Interviewer: How does a nanobody grip helices crowded with both positive and negative charges? The target is a bacterial protein containing a valyl-tRNA synthetase tRNA-binding arm domain.

Its sequence: MPTGSPKQKVEELLGRRDAIKGEIKRAQAEYEKFSAQNLSVEVREAKADIARLQQRLQQIETALAKLKKYW

The starting nanobody: EVQLLESGGGLVQPGGSLRLSCAASGRPISSLDMAWFRQAPGKERELVSEIRRSGRIYYADSVKGRFTISRDNSKNTLYLQMNSLKPEDTAVYYCNADPGGPSPEDKYWGQGTLVTVSS

Designer: It has to match those charges locally while covering the nonpolar surface between them. Structures and outcomes here are all computed, with no lab measurement. Numbering runs sequentially along each chain, and both chains have an Arg52 and an Arg56.

Interviewer: Does Glu50→Asn, in the binder's CDR2, weaken binding?

Designer: Yes, it is predicted to. Glu50 forms a salt bridge with target Arg26, and the variant has no reliable placement. That bridge probably outweighs repulsion from nearby target Glu23. Glu50 stays.

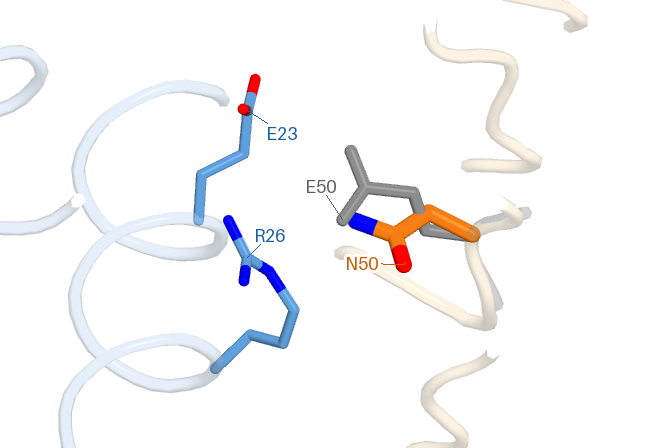
Glu50→Asn near target Glu23 and Arg26, with the old side chain gray, the new orange and target residues blue. In every panel, a dashed line is a polar contact in that particular model; the text goes by what most predictions agree on, which may be fewer bonds.

Interviewer: Tell me whether Pro104→Ile/Lys107→Gln, in CDR3, affects binding.

Designer: It seems to: predicted binding improves, making this the running best. Pro104 only grazes the target, whereas Ile104 rests against target Ile60 and makes a backbone hydrogen bond to target Gln59. Gln107 lies against target Arg56 without lysine's repelling charge. Binder Pro102 and Ser103 also gain backbone bonds. Either change could be responsible.

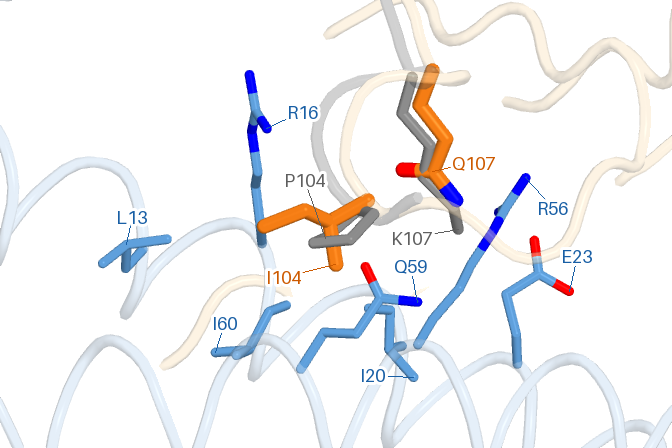
Pro104→Ile/Lys107→Gln with target Arg16, Arg56, Gln59 and Ile60.

Interviewer: How would you describe the impact of Pro102→Asn, in CDR3?

Designer: Negative, the predictions suggest. The backbone bond to target Gln59 survives, but binder Ser103 loses its bond to target Arg56, and binder Arg45 its bond to target Asp18. Asparagine may shift the loop, and Pro102 stays.

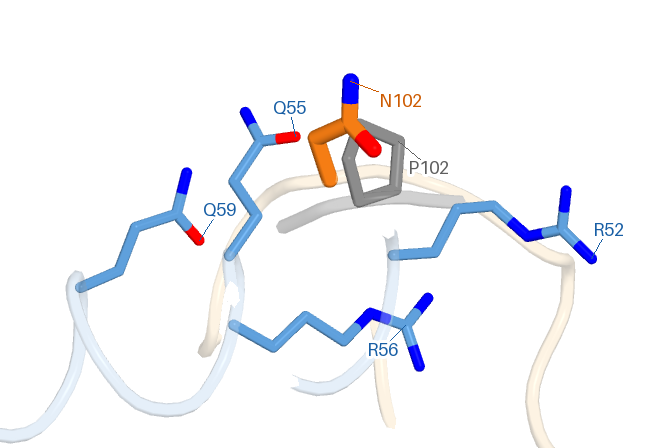
Pro102→Asn with target Gln55, Arg56 and Gln59.

Interviewer: Does Gln107→Glu strengthen or weaken the complex?

Designer: It greatly strengthens the modelled complex and joins the running best. Glutamine merely touches target Arg56, while the similarly sized glutamate forms a salt bridge with target Arg16. Binder Trp109 now meets that arginine too. Negative charge appears to suit this basic patch.

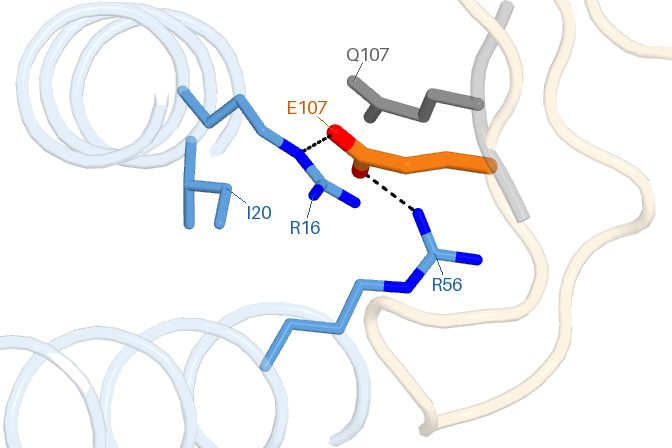
Gln107→Glu with target Arg16, Ile20 and Arg56.

Interviewer: True or false: Gly100→Asn/Gly101→Arg, in CDR3, would outperform the running best.

Designer: False, it is predicted to fall far short. Position 100 trades its backbone bond to target Arg52 for packing, and binder Ser103 loses its bond to target Arg56. Arg101 keeps its own backbone bond but brings bulk and positive charge near those arginines, a plausible cost. Both glycines stay.

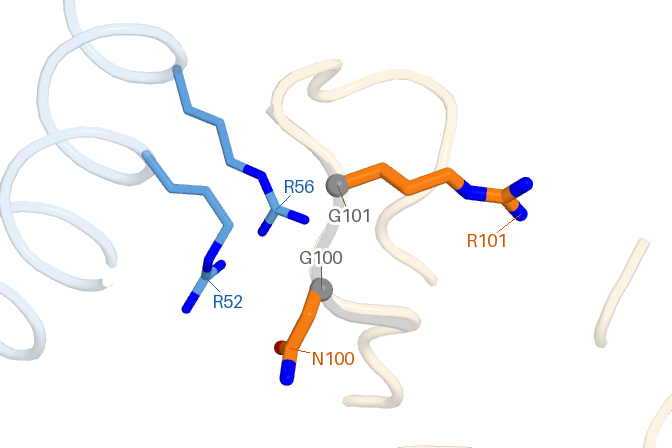
Gly100→Asn/Gly101→Arg with target Arg52 and Arg56.

Interviewer: Does Ala35→Pro/Gly101→Asp weaken binding?

Designer: Yes, computed binding drops, so neither is kept. Position 35, in CDR1, still only brushes target Glu23, and position 101 retains its backbone bond to target Arg56. The contacts don't explain the loss.

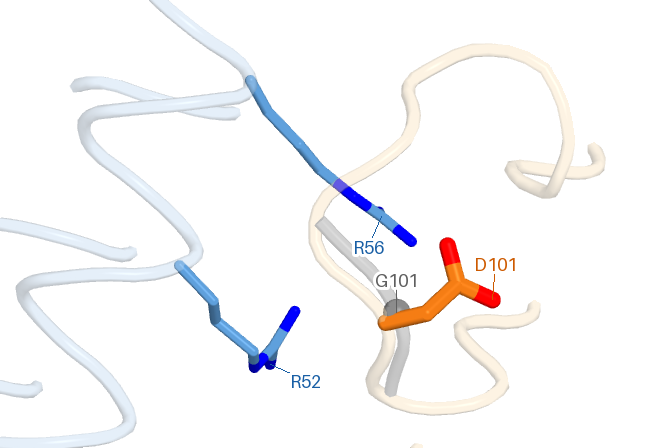
Gly101→Asp with target Arg52 and Arg56.

Interviewer: Tell me whether the reversal Ile104→Pro affects binding.

Designer: It seems to: predicted binding weakens. Proline, which has no backbone NH, loses the hydrogen bond to target Gln59. Target Arg16 also loses its salt bridge with binder Glu107 and its packing against binder residues 104 and 109. Isoleucine apparently supports this whole cluster, and it stays.

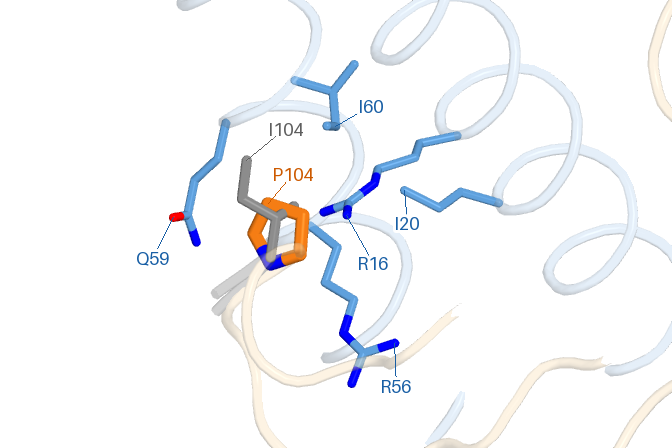
Ile104→Pro with target Arg16, Arg56, Gln59 and Ile60.

Interviewer: What is the impact of Asp98→Glu, in CDR3?

Designer: Negligible, by prediction. Either acid pairs with target Arg52 and Arg56, and glutamate's extra packing brings no evident benefit. Charge seems to matter more than reach, and Asp98 remains.

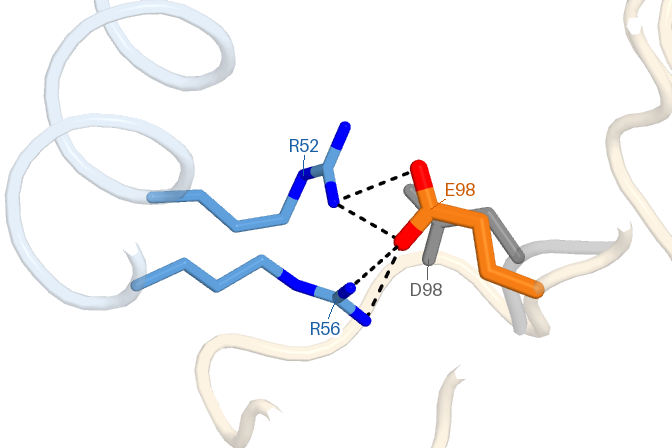
Asp98→Glu with target Arg52 and Arg56.

Interviewer: Does Leu32→Tyr/Arg52→Lys strengthen or weaken the complex?

Designer: It sharply weakens the modelled complex and is dropped. Binder Arg52, in CDR2, bridges target Glu30 and Asp49. Lysine here holds only Asp49 and sits near the target's like-charged Arg52. Position 32, in CDR1, makes no lasting contact either way, though tyrosine could act indirectly.

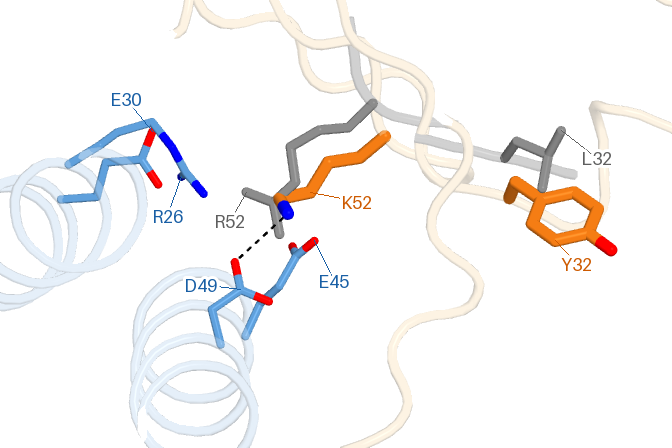
Leu32→Tyr/Arg52→Lys with target Arg26, Glu30 and Asp49.

Interviewer: True or false: Arg52→Val would outperform the running best.

Designer: False, it is expected to bind far more weakly, and its placement is uncertain. Short, uncharged valine cannot form the salt bridges to target Glu30 and Asp49, which likely anchor CDR2. Arginine stays.

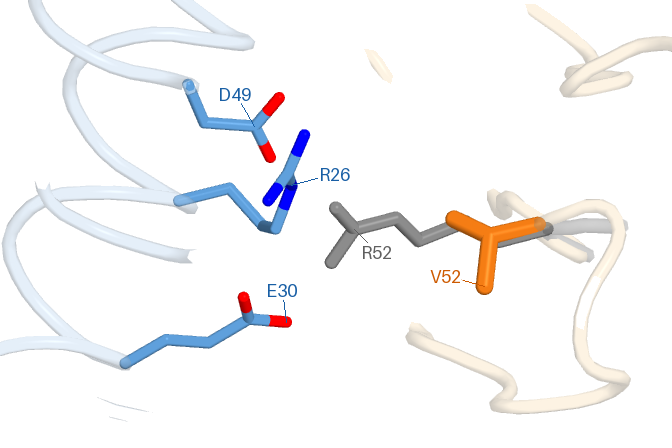
Arg52→Val laid onto the earlier pose, with target Arg26, Glu30 and Asp49.

Interviewer: Does Gly101→Trp/Glu107→Tyr weaken binding?

Designer: Yes, severely in the prediction, so neither is kept. There is no dependable structure to inspect. Tyrosine removes the charge that pairs with target Arg16, and tryptophan may crowd the loop at target Arg56, but their effects can't be separated.

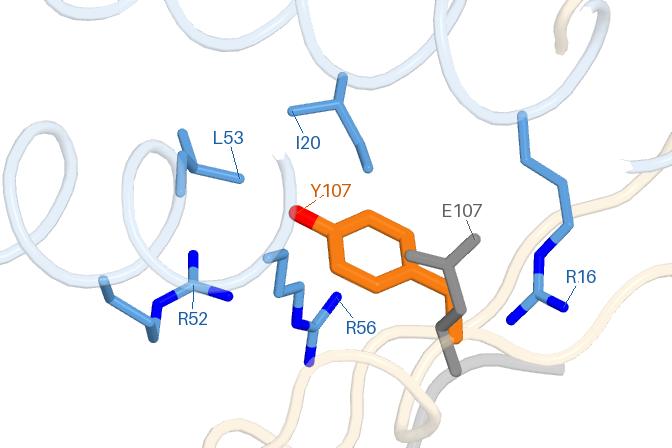
Glu107→Tyr laid onto the earlier pose, with target Arg16, Ile20 and Arg56.

Interviewer: Tell me whether Gly101→Tyr/Ser103→Gly affects binding.

Designer: It seems to: predicted binding weakens greatly, with no clear docking arrangement. Both original residues bond to target Arg56 through their backbones. Added bulk at 101 or added flexibility at 103 could upset that geometry, and the originals stay.

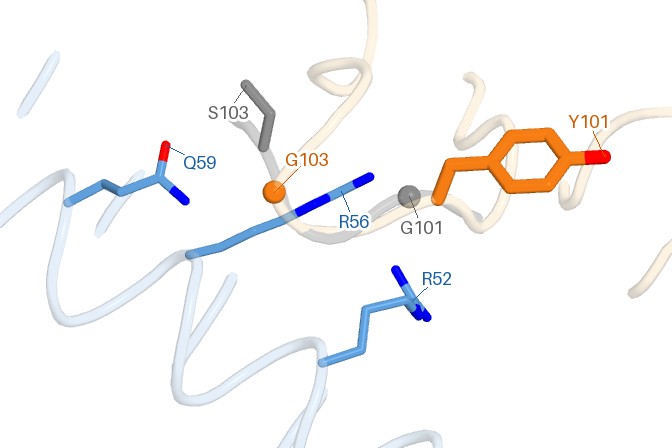
Gly101→Tyr/Ser103→Gly laid onto the earlier pose, with target Arg52, Arg56 and Gln59.

Interviewer: How would you describe the impact of Ile104→Leu/Glu107→Asp?

Designer: Negligible in the model, so the running best stands. Leucine keeps the backbone bonds to target Arg16 and Gln59 and still covers target Ile60. Packing against target Arg16 and Arg56 diminishes, but aspartate forms salt bridges with both. Gains and losses may cancel.

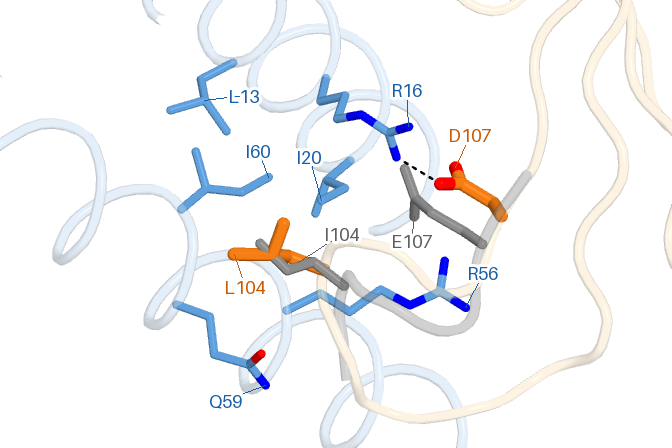
Ile104→Leu/Glu107→Asp with target Arg16, Arg56, Gln59 and Ile60.

Interviewer: Does Pro102→Tyr strengthen or weaken the complex?

Designer: It is predicted to do neither, and proline remains. Tyrosine preserves the contact with target Gln55 and the backbone bond to target Gln59, and also leans on target Arg52. Proline's rigidity thus looks dispensable. Perhaps either ring packs better here than asparagine.

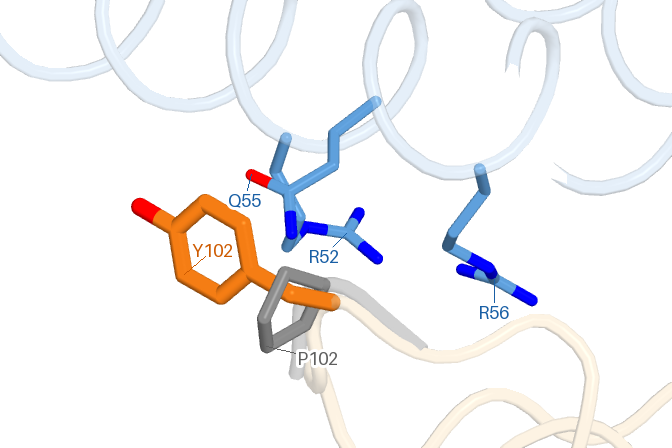
Pro102→Tyr with target Arg52, Gln55 and Arg56.

Interviewer: True or false: Arg52→Lys/Arg56→Leu, in CDR2, would outperform the running best.

Designer: False, it is expected to underperform, and both arginines stay. This time lysine reaches both target Glu30 and Asp49. Leucine, however, loses the salt bridge to target Glu45 and scarcely reaches target Phe34, which arginine lies against. That points to binder position 56, though the change isn't tested alone.

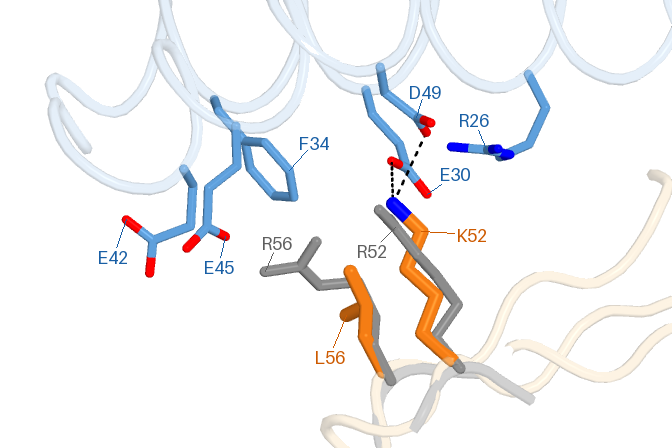
Arg52→Lys/Arg56→Leu with target Glu30, Phe34, Glu45 and Asp49.

Interviewer: Does Gly100→Gln weaken binding?

Designer: Yes, modelled binding declines, so glycine stays. Glutamine keeps the backbone bond to target Arg52 and adds packing there, but binder Ile104 loses packing against target Gln59, as does binder Trp109 against target Arg16. A side chain here may displace the rest of the loop.

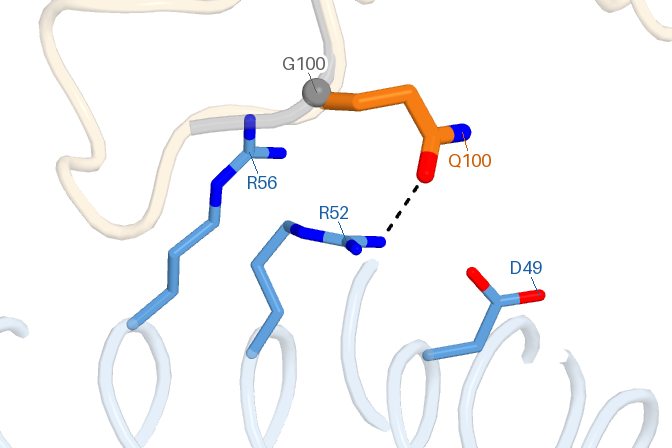
Gly100→Gln with target Asp49, Arg52 and Arg56.

Interviewer: Tell me whether Gly101→Leu affects binding.

Designer: It seems to: predicted binding falls steeply, and no trustworthy pose emerges. Glycine bonds to target Arg56 through its backbone, and every variant replacing it fares worse, whatever the chemistry. This lone change suggests a need for glycine's small size or unusual backbone angles.

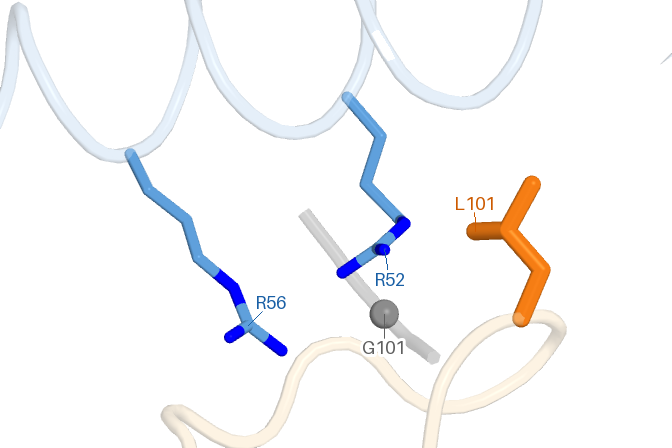
Gly101→Leu laid onto the earlier pose, with target Arg52 and Arg56.

Interviewer: Which design is best overall?

Designer: The one carrying Pro104→Ile/Lys107→Glu, predicted to bind far better than the start, with a confidently modelled interface.

Its sequence: EVQLLESGGGLVQPGGSLRLSCAASGRPISSLDMAWFRQAPGKERELVSEIRRSGRIYYADSVKGRFTISRDNSKNTLYLQMNSLKPEDTAVYYCNADPGGPSIEDEYWGQGTLVTVSS

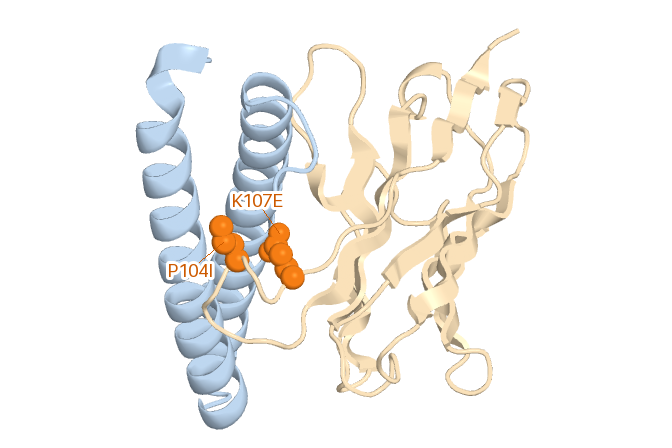
The final complex, with the target pale blue, the binder pale orange and the side chains from Pro104→Ile/Lys107→Glu as orange spheres.

Interviewer: What does this target want from a binder?

Designer: The predictions favor charges matched patch by patch. Binder acids at 50, 98 and 107 face target Arg26, the target's Arg52 and Arg56 pair, and target Arg16, respectively. Binder Arg52 meets target Glu30 and Asp49, while binder Arg56 meets target Glu45 and Phe34. The binder's framework residues Phe37, Leu47 and Trp109 add packing.

In CDR3, they favor glycines at 100 and 101, proline or tyrosine at 102, and a branched hydrophobic residue at 104, with the backbone hydrogen-bonding to the target's arginines and Gln59. They argue against side chains on those glycines, asparagine at 102, proline at 104, and removing the charges that form these salt bridges.